# Which side chains suit the strand from Ile85 to Phe93 on a FAS1-like dehydratase domain?

Phe93 was the residue to look at first on this target. It sits at the end of an exposed strand that starts at Ile85 and carries greasy Met89 between two acids, Glu88 and Glu92. Helix residues Leu69, Ala72 and Thr76 lie close by, as do His54 and the loop residues Ile94, Arg95 and Pro96. The target is a FAS1-like dehydratase domain-containing protein, and the binder is a 79-residue miniprotein.

Target sequence: MSEWSFNAIIEEKDYVKEGRRMNIQTGDKFSWSRTFTAEDVLRFGELTGDRGIHHVRPDDQGRLMVHGLLTASIGTKIGGDLNYIAREMTSEFIRPVFTGDTVTCEVTIEKVEQKEGYKTVDMRAEYRNQHGKVVMYGSSSGIIKE

Starting binder sequence: SFSDEELREFARSDLDAFASFFKSAFGDEDGPVIAEMEPGPDSVKLTARPKEPDEPPPPPLSLSKEELEWFRRTFYGDN

Here is the predicted structure of the unmutated complex.
Amino acid sequence: MSEWSFNAIIEEKDYVKEGRRMNIQTGDKFSWSRTFTAEDVLRFGELTGDRGIHHVRPDDQGRLMVHGLLTASIGTKIGGDLNYIAREMTSEFIRPVFTGDTVTCEVTIEKVEQKEGYKTVDMRAEYRNQHGKVVMYGSSSGIIKE
Amino acid sequence: SFSDEELREFARSDLDAFASFFKSAFGDEDGPVIAEMEPGPDSVKLTARPKEPDEPPPPPLSLSKEELEWFRRTFYGDN
Repeated sequence: MSEWSFNAIIEEKDYVKEGRRMNIQTGDKFSWSRTFTAEDVLRFGELTGDRGIHHVRPDDQGRLMVHGLLTASIGTKIGGDLNYIAREMTSEFIRPVFTGDTVTCEVTIEKVEQKEGYKTVDMRAEYRNQHGKVVMYGSSSGIIKE
Repeated sequence: SFSDEELREFARSDLDAFASFFKSAFGDEDGPVIAEMEPGPDSVKLTARPKEPDEPPPPPLSLSKEELEWFRRTFYGDN
């Protein structure tokens, strides 16, 4: 029963409502999933300026490669919902993600330390595709202002 | 399949986008961002952070032929 409840009530798009502060504790987990389309990839390329050929020219199977940062945006969406400000971000890319793939990111809060007027927060993230294979690991250190 | 030249372009483009994304997305103050790419035996690690004031600019990204072949196998091969 216990601390697992956070993962059960959460994890949907409703865990952060109207930008209200959340009480964050070490061990908290948040997850979010996204299925990437060719339109997503092309729009992200326009937004970021990264229109490398593999993001605009389909492979032999008609797929575009999804930008590593577009995949990472699942985790940064979770951080954004928590009003998190990163001071360092590391992404470790393990396997490519292609259009049509569904990626689930699970963020674990590793450390929370209360300071005067802000909290320091360390996070890690694990991204898995629809087949259960890890496509990316993430980690970050940063703060949440109060 | 992609040529070595195309793969070098992809890697450089991804690194530039990573730096730009970090600067834009995380709301830190106005300042240059350092991004580094670190190829490994079974992964590629990208790290972004604010540049220190007296830190020299990093050298341009350069990948050896071996690193490019690893990149090709890892991201454009069947996994």

Every structure and every binding effect here was computed, not measured, so whether any of these designs really binds is unknown. The starting design had no placement on the target that the model trusted. Each mutant below was compared with the best design so far.

## Methionine in place of Ala17, valine in place of Phe21, tyrosine in place of Leu46, aspartate in place of Arg49

The first two substitutions were in the binder's helix 1, the others in its strand 2. Together they were predicted to be harmful, and the starting design stayed the best design so far. Neither version had a trustworthy placement, so there were no contacts to explain the drop.

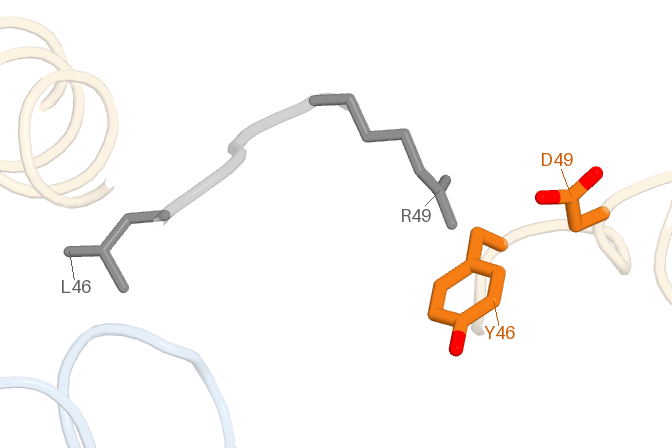
Tyrosine in place of Leu46 and aspartate in place of Arg49, with the old side chains gray and the new ones orange; no target residue is close enough to be drawn. Only one of the repeated predictions is pictured each time, with dashes for its possible hydrogen bonds; the text follows the consensus of the predictions, so the two can differ.

## Alanine in place of Phe26

This mutant changed one residue, near the end of helix 1. Computed binding went up, and the mutant became the best design so far. Phe26 had no reliable contacts to lose, while Ala26 lightly touched the target's Ile85 and Ala86. A likely reason is size: a small methyl group may fit where a bulky ring did not.

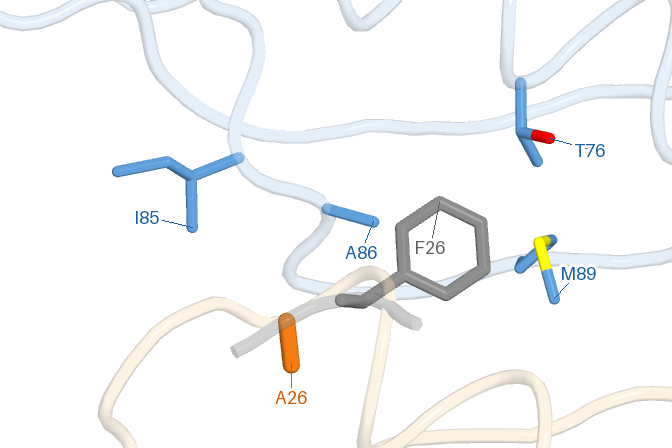
Alanine in place of Phe26, near the target's Thr76, Ile85, Ala86 and Met89.

## Leucine in place of Ala17

Residue 17 lies on helix 1, where alanine only grazed the target's Leu69. Leucine was predicted to be harmless but no improvement, so alanine stayed. The longer side chain did reach more of the target, packing against Thr48, Asp50 and Leu69. Perhaps the gain was small because Asp50 is charged and offers a greasy side chain little.

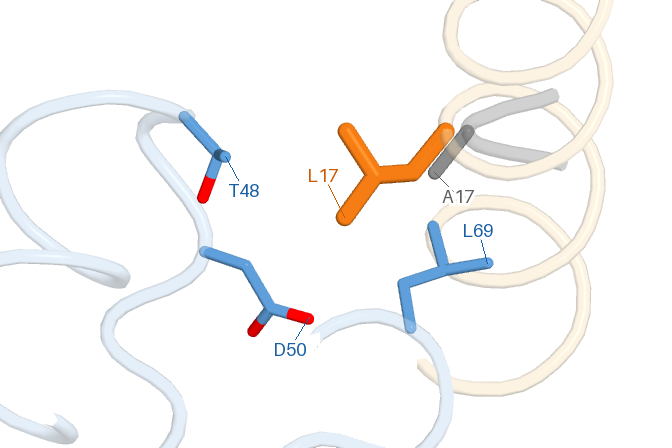
Leucine in place of Ala17, beside the target's Thr48, Asp50 and Leu69.

## Phenylalanine in place of Arg49

Arg49, on strand 2, rested against the target's Glu88. Replacing it with phenylalanine was expected to hurt badly, and the arginine was kept. The mutant lost its trusted placement altogether. Opposite charges attract, so the likeliest reason is that an uncharged ring could not replace arginine beside an acid.

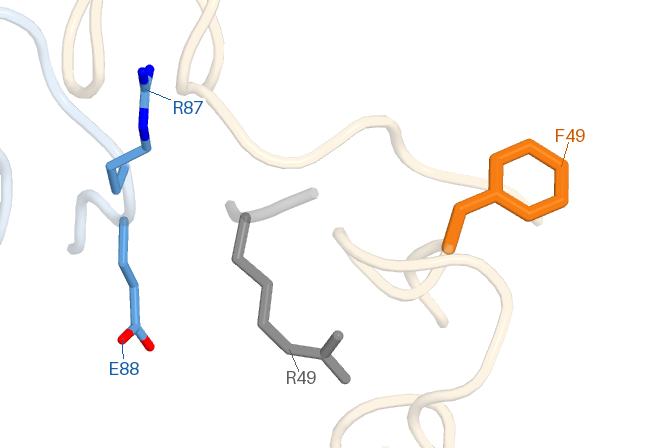
Phenylalanine in place of Arg49, near the target's Arg87 and Glu88.

## Lysine in place of Ser13, methionine in place of Ala25, methionine in place of Phe75

Two of these substitutions were on helix 1 and the third on helix 2. Computed binding went up by a large margin, and all three were carried forward. Residue 13 touched nothing steadily before or after. Residue 25 kept its backbone hydrogen bond with the target's Ala86. Phe75 had packed on Phe93 and Pro96, whereas Met75 kept only Phe93. Nearby, the binder's Thr74 gained contact with the target's Phe93 and Ile94, and Tyr76 with Met65. Better packing by helix 2 may have contributed, but the three changes were not separated.

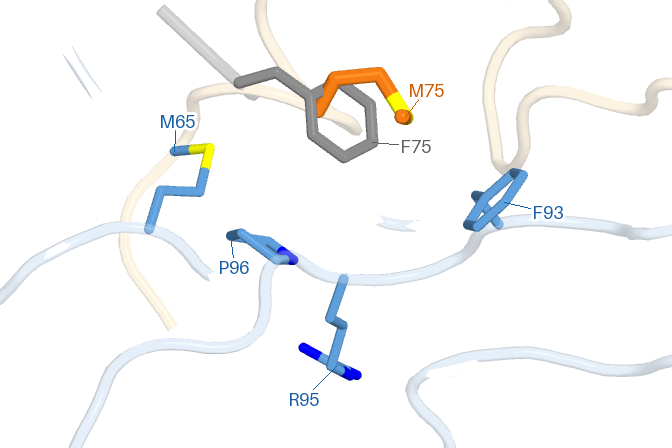
Methionine in place of Phe75, near the target's Met65, Phe93, Arg95 and Pro96.

## Phenylalanine in place of Met25, isoleucine in place of Val44, methionine in place of Ala48, phenylalanine in place of Leu61

This set enlarged or stiffened side chains on helix 1, strand 2 and a loop. It was predicted to be very harmful and was dropped. Ile44 and Met48 kept their backbone hydrogen bonds to the target's Phe93 and Met89 and added packing there, and residue 61 had no steady contact either way. Phe25, however, packed on Thr76 and lost the backbone bond to Ala86. The binder's Phe18 also moved off Met89, Thr90 and Ser91 towards Leu69 and Phe93. The added bulk may have shifted helix 1, though no single substitution can be blamed.

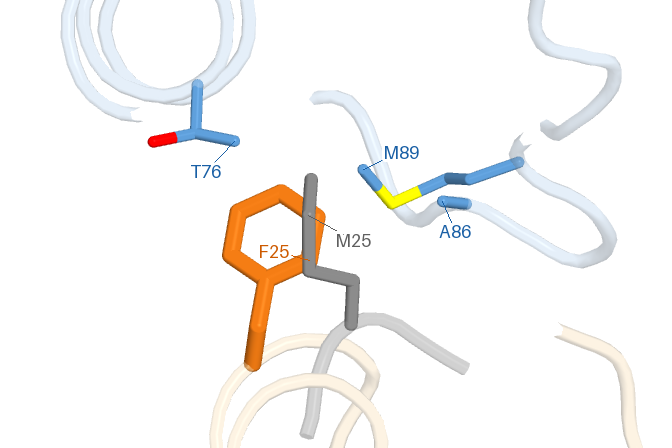
Phenylalanine in place of Met25, near the target's Thr76, Ala86 and Met89.

## Aspartate in place of Lys65

Lys65 sits on helix 2, away from the target. Reversing its charge was predicted to be harmless, and the best design so far did not change. Neither side chain made a steady contact. A salt bridge between the binder's Asp78 and the target's Arg63 disappeared, with no visible cost.

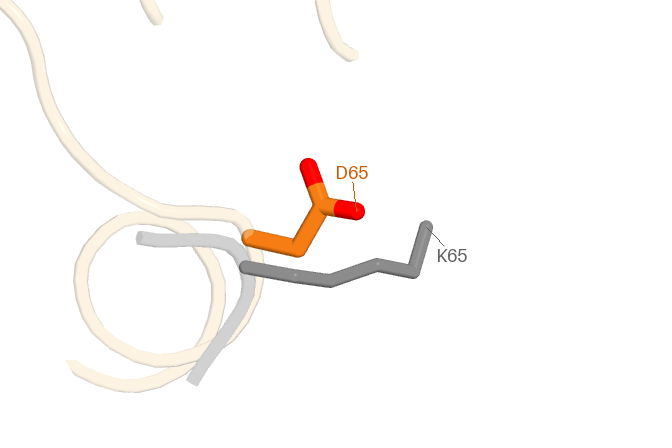
Aspartate in place of Lys65; no target residue is close enough to be drawn.

## Glutamate in place of Ala17, aspartate in place of Glu29, glutamate in place of Thr47, aspartate in place of Ala48

Helix 1, a loop and strand 2 all received acids here, although residue 29 was acidic already. The set was expected to hurt severely, and none of it was kept. Thr47 had packed on the target's Glu88 and hydrogen-bonded to Thr90, while Ala48 had paired through its backbone with Met89. The mutant had no dependable placement. Extra negative charge near Glu88 is a plausible cause, since like charges repel.

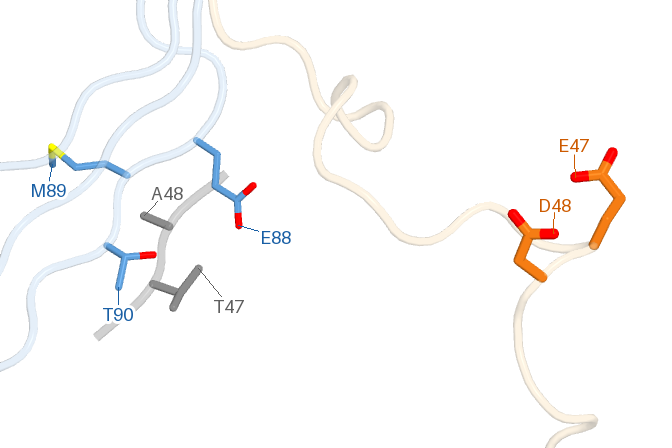
Glutamate in place of Thr47 and aspartate in place of Ala48, near the target's Glu88, Met89 and Thr90.

## Methionine in place of Phe21, glutamate in place of Gly77, proline in place of Asp78

One substitution was in helix 1 and two were in the tail after helix 2. Computed binding was essentially level, so the earlier design stayed. Met21 held Phe21's contacts with the target's Leu69, Thr76 and Met89 and added Ala72. Glu77 lost a faint touch on Pro96 and Phe98, and Pro78 gave up the salt bridge to Arg63 but packed on Pro96. Thr74 lost Phe93, and Tyr76 its hydrogen bond to His54. Methionine is greasy too, which may be why it could stand in for phenylalanine at 21.

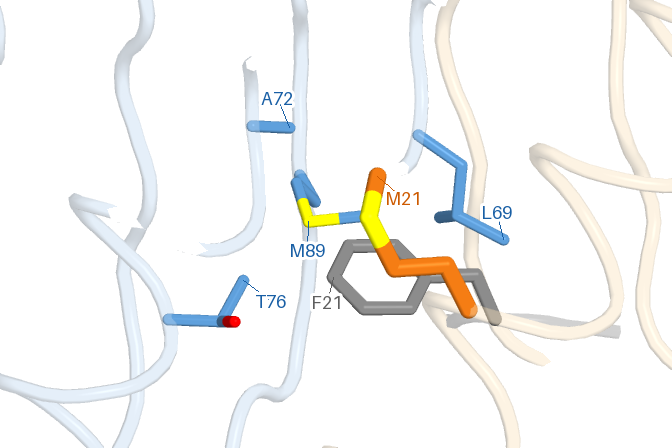
Methionine in place of Phe21, among the target's Leu69, Ala72, Thr76 and Met89.

## Asparagine in place of Phe18, alanine in place of Glu29, glutamate in place of Lys45, phenylalanine in place of Leu46

Phe18, on helix 1, had packed on the target's Met89, Thr90 and Ser91. On strand 2, Lys45 had lain against Thr90 and Glu92, and Leu46 had paired with Ser91 and packed on Phe93. Glu29, in a loop, touched nothing steadily. The combined mutant was predicted to be very harmful and went no further, with no reliable placement left. Swapping lysine for an acid near Glu92 would be expected to repel, but the other changes could also have contributed.

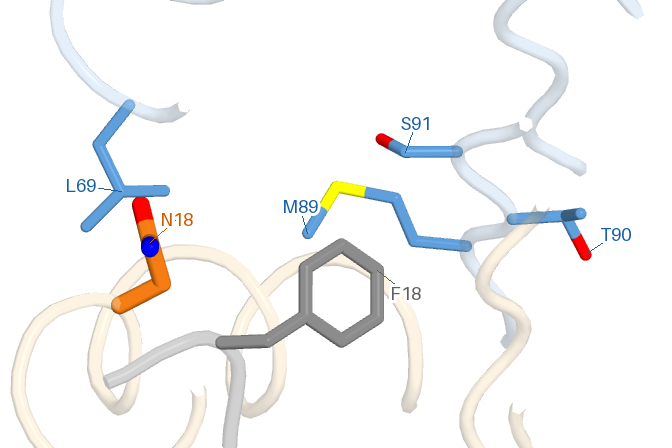
Asparagine in place of Phe18, near the target's Leu69, Met89, Thr90 and Ser91.

## Serine in place of Phe18, arginine in place of Phe22, tryptophan in place of Met25, alanine in place of Glu29

Three of these residues were on helix 1, with residue 29 in the loop beyond. Computed binding went down sharply, and the best design so far was retained. Phe22 had covered the target's Ala86, Arg87, Glu88 and Met89, next to Phe18's patch, and Met25 had bonded to Ala86 through its backbone. No trusted placement survived. Losing two greasy rings at once probably mattered, but the set cannot be split.

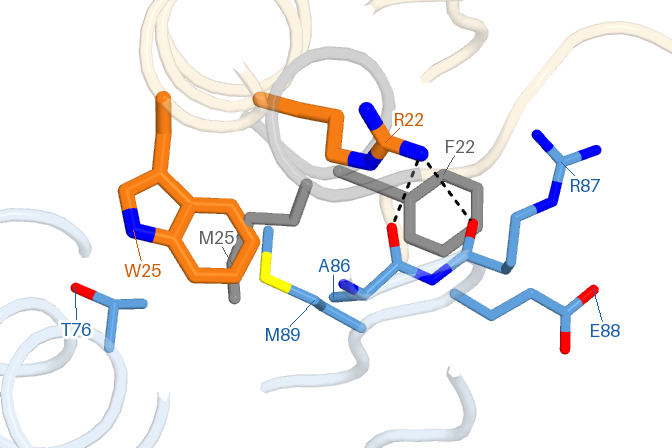
Arginine in place of Phe22 and tryptophan in place of Met25, near the target's Thr76, Ala86, Arg87, Glu88 and Met89.

## Valine in place of Thr74

Thr74, on helix 2, packed on the target's Phe93 and Ile94. Valine in its place was predicted to be harmless, and threonine stayed for the time being. Val74 kept Ile94 but not Phe93, and the salt bridge from Asp78 to Arg63 was lost. The two side chains are similar in size, which may explain the small effect.

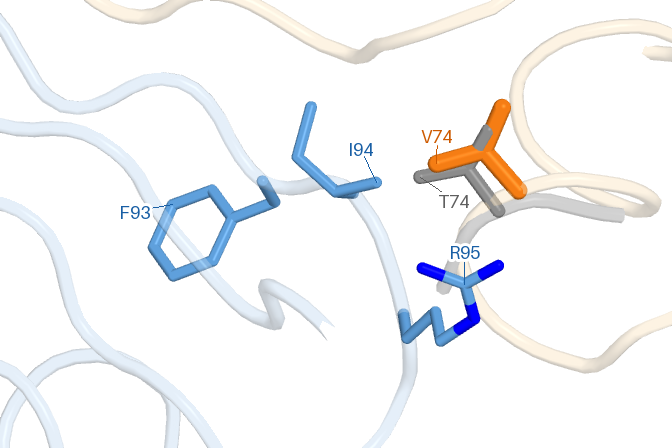
Valine in place of Thr74, near the target's Phe93, Ile94 and Arg95.

## Glycine in place of Ser43

Ser43, at the start of strand 2, hydrogen-bonded to the target's Glu92 and packed on it. Glycine there was expected to hurt a great deal, so serine was kept. Gly43 still reached Glu92 through its backbone, but the surroundings changed: the binder's Lys45 left Glu92, and its acidic Asp42 came close to it. Trading a positive neighbour for a negative one is a likely reason. Thr74 also lost Phe93, and Asp78 lost Arg63.

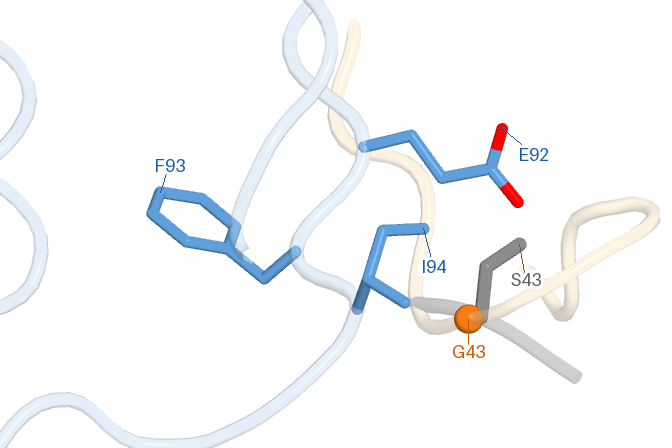
Glycine in place of Ser43, near the target's Glu92, Phe93 and Ile94.

## Histidine in place of Phe22, threonine in place of Val44, phenylalanine in place of Met75, asparagine in place of Asp78

These changes were spread over helix 1, strand 2, helix 2 and the tail. Together they were predicted to be very harmful and were discarded. His22 hydrogen-bonded to the backbone of the target's Arg87 but no longer packed on Ala86 or Glu88. Thr44 kept its backbone pairing with Phe93, and Phe75 still packed on Phe93. Asn78, having no charge, lost the salt bridge to Arg63. The smaller, more polar ring at 22 may have covered the site less well, though the cause is not isolated.

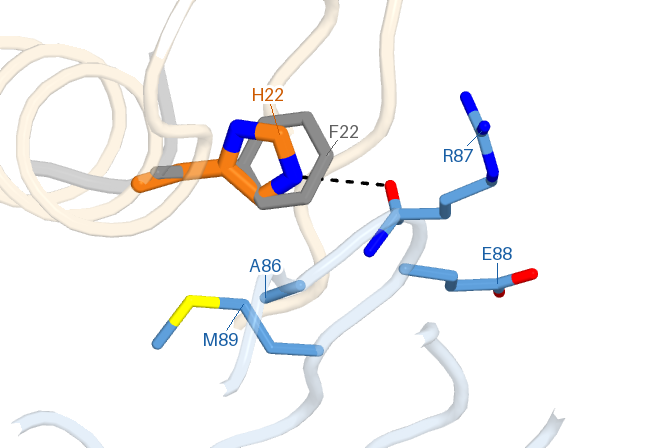
Histidine in place of Phe22, near the target's Ala86, Arg87, Glu88 and Met89.

## Glutamate in place of Gly77

Gly77 sits just after helix 2 and only brushed the target's Pro96 and Phe98. Glutamate, tested alone, was predicted to be harmless, with no gain to carry forward. It still brushed Pro96. Asp78 picked up Phe98, and Asn79 made a backbone hydrogen bond to Lys133, while Thr74 lost Phe93. These small gains and losses may simply have offset one another.

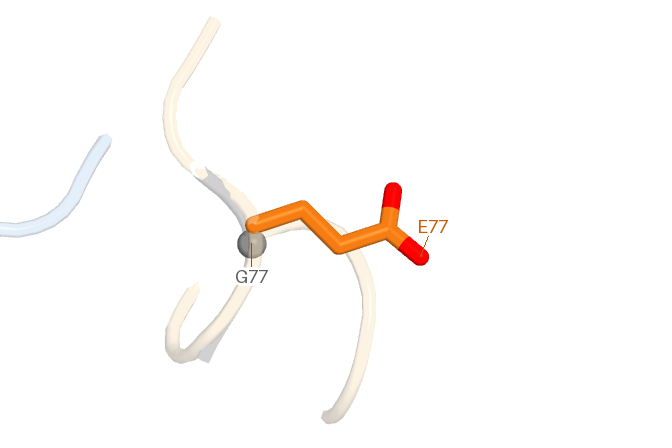
Glutamate in place of Gly77; no target residue is close enough to be drawn.

## Methionine in place of Phe10, methionine in place of Ala17, glutamine in place of Phe18, phenylalanine in place of Ala48

Three helix 1 residues and one on strand 2 changed together. The mutant was expected to hurt, and the best design so far stood. Met10 only grazed the target's His54, where Phe10 had packed. Met17 reached Thr48 and Asp50, and Phe48 kept its backbone bond to Met89 and packed on it. Gln18 swapped Met89, Thr90 and Ser91 for Leu69 and Phe93. A polar side chain against greasy Phe93 and Leu69 is a poor match, which may be part of the answer.

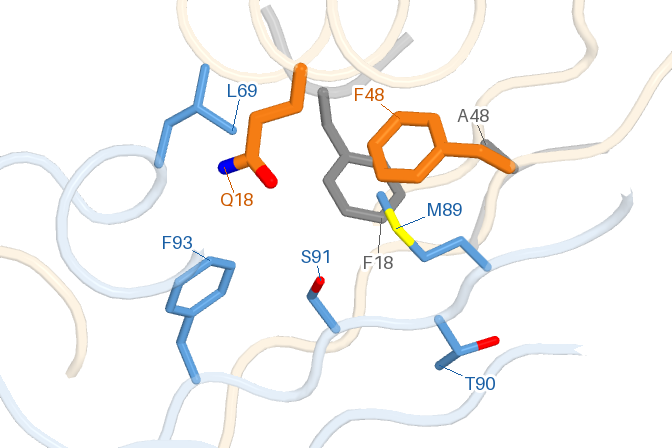
Glutamine in place of Phe18 and phenylalanine in place of Ala48, near the target's Leu69, Met89, Thr90, Ser91 and Phe93.

## Proline in place of Phe22, glutamate in place of Asp42, isoleucine in place of Lys45, phenylalanine in place of Leu46

Phe22 is on helix 1, Asp42 in the loop before strand 2, and the other two on that strand. Computed binding went down heavily, and nothing was carried forward. Asp42 had barely met the target's Ile94, but the other three had been in firm contact. No believable placement remained. Proline tends to break helices, which could account for much of this, although Ile45 also gave up a positive charge near Glu92.

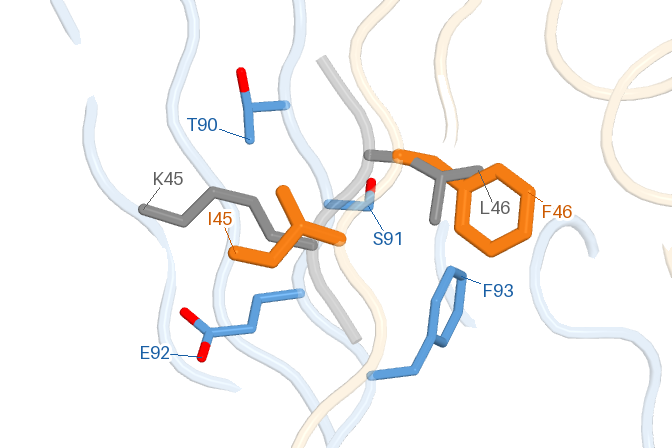
Phenylalanine in place of Leu46 and isoleucine in place of Lys45, near the target's Thr90, Ser91, Glu92 and Phe93.

## Glutamate in place of Phe10, arginine in place of Ser62, valine in place of Thr74, glutamate in place of Asp78

These substitutions fell on helix 1, a loop, helix 2 and the tail. The mutant was predicted to be helpful and replaced the best design so far. The contacts do not explain why. Glu10 gave up Phe10's packing on the target's His54, residue 62 touched nothing steadily before or after, and Val74 kept only Ile94. Glu78 lost the salt bridge to Arg63 and just brushed His54. Phe2 lost Ile53, and Tyr76 its hydrogen bond to His54. Valine at 74 had made no difference alone, so the gain probably came from the other changes or from the combination.

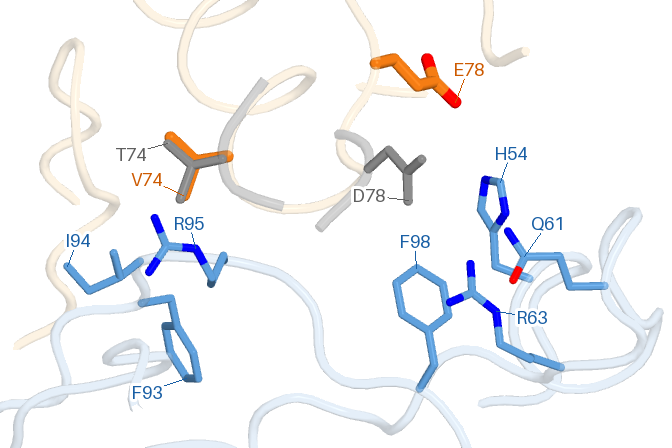
Valine in place of Thr74 and glutamate in place of Asp78, near target residues including His54, Arg63, Phe93 and Ile94.

## The overall best design

That last mutant was the overall best. It was predicted to bind far better than the starting design, with a confident placement.

Final binder sequence: SFSDEELREEARKDLDAFASFFKSMAGDEDGPVIAEMEPGPDSVKLTARPKEPDEPPPPPLRLSKEELEWFRRVMYGEN

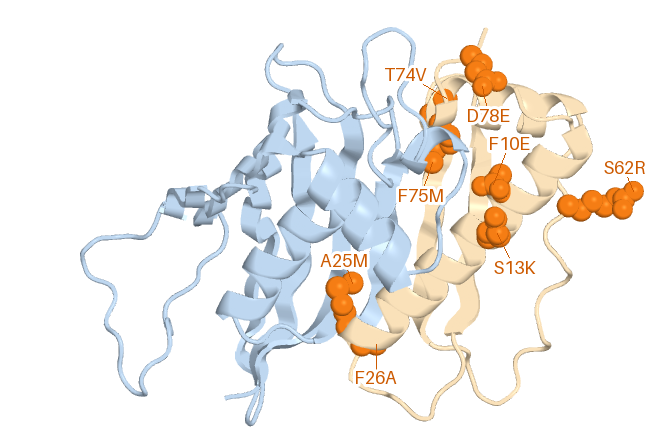
The whole final complex, with the target pale blue, the binder pale orange, and the side chains that differ from the start shown as orange spheres.

## What this target wants from a binder

The predictions favored a greasy face on helix 1. Phe18 covered the target's Met89, Thr90 and Ser91, and Phe22 covered Ala86 to Met89. Every polar replacement at either position, and proline at 22, came in a set that lost, though never alone. Position 21 wants a greasy side chain over Leu69, Ala72, Thr76 and Met89, and methionine seemed to serve as well as phenylalanine. Alanine at 26 was helpful alone. Methionine at 25 arrived with a large gain, while phenylalanine and tryptophan there were in losing sets.

Strand 2 pairs with the target's strand through the backbones of Val44, Leu46 and Ala48. Larger, polar or acidic side chains at these positions appeared only in losing sets, so leaving them alone is the cautious choice. The clearest single results were Ser43, which should not become glycine, and Arg49, which should not become phenylalanine. Around Glu88 and Glu92, positive or neutral polar side chains looked safer than added acids, with lysine the better-supported choice at 45.

Helix 2 needs modest greasy side chains: Met75 against Phe93, and valine or threonine at 74 near Ile94. Positions 65 and 77 tolerated change and are better places to adjust other properties than to seek affinity. The salt bridge from residue 78 to Arg63 looked dispensable, since it was absent from the final design.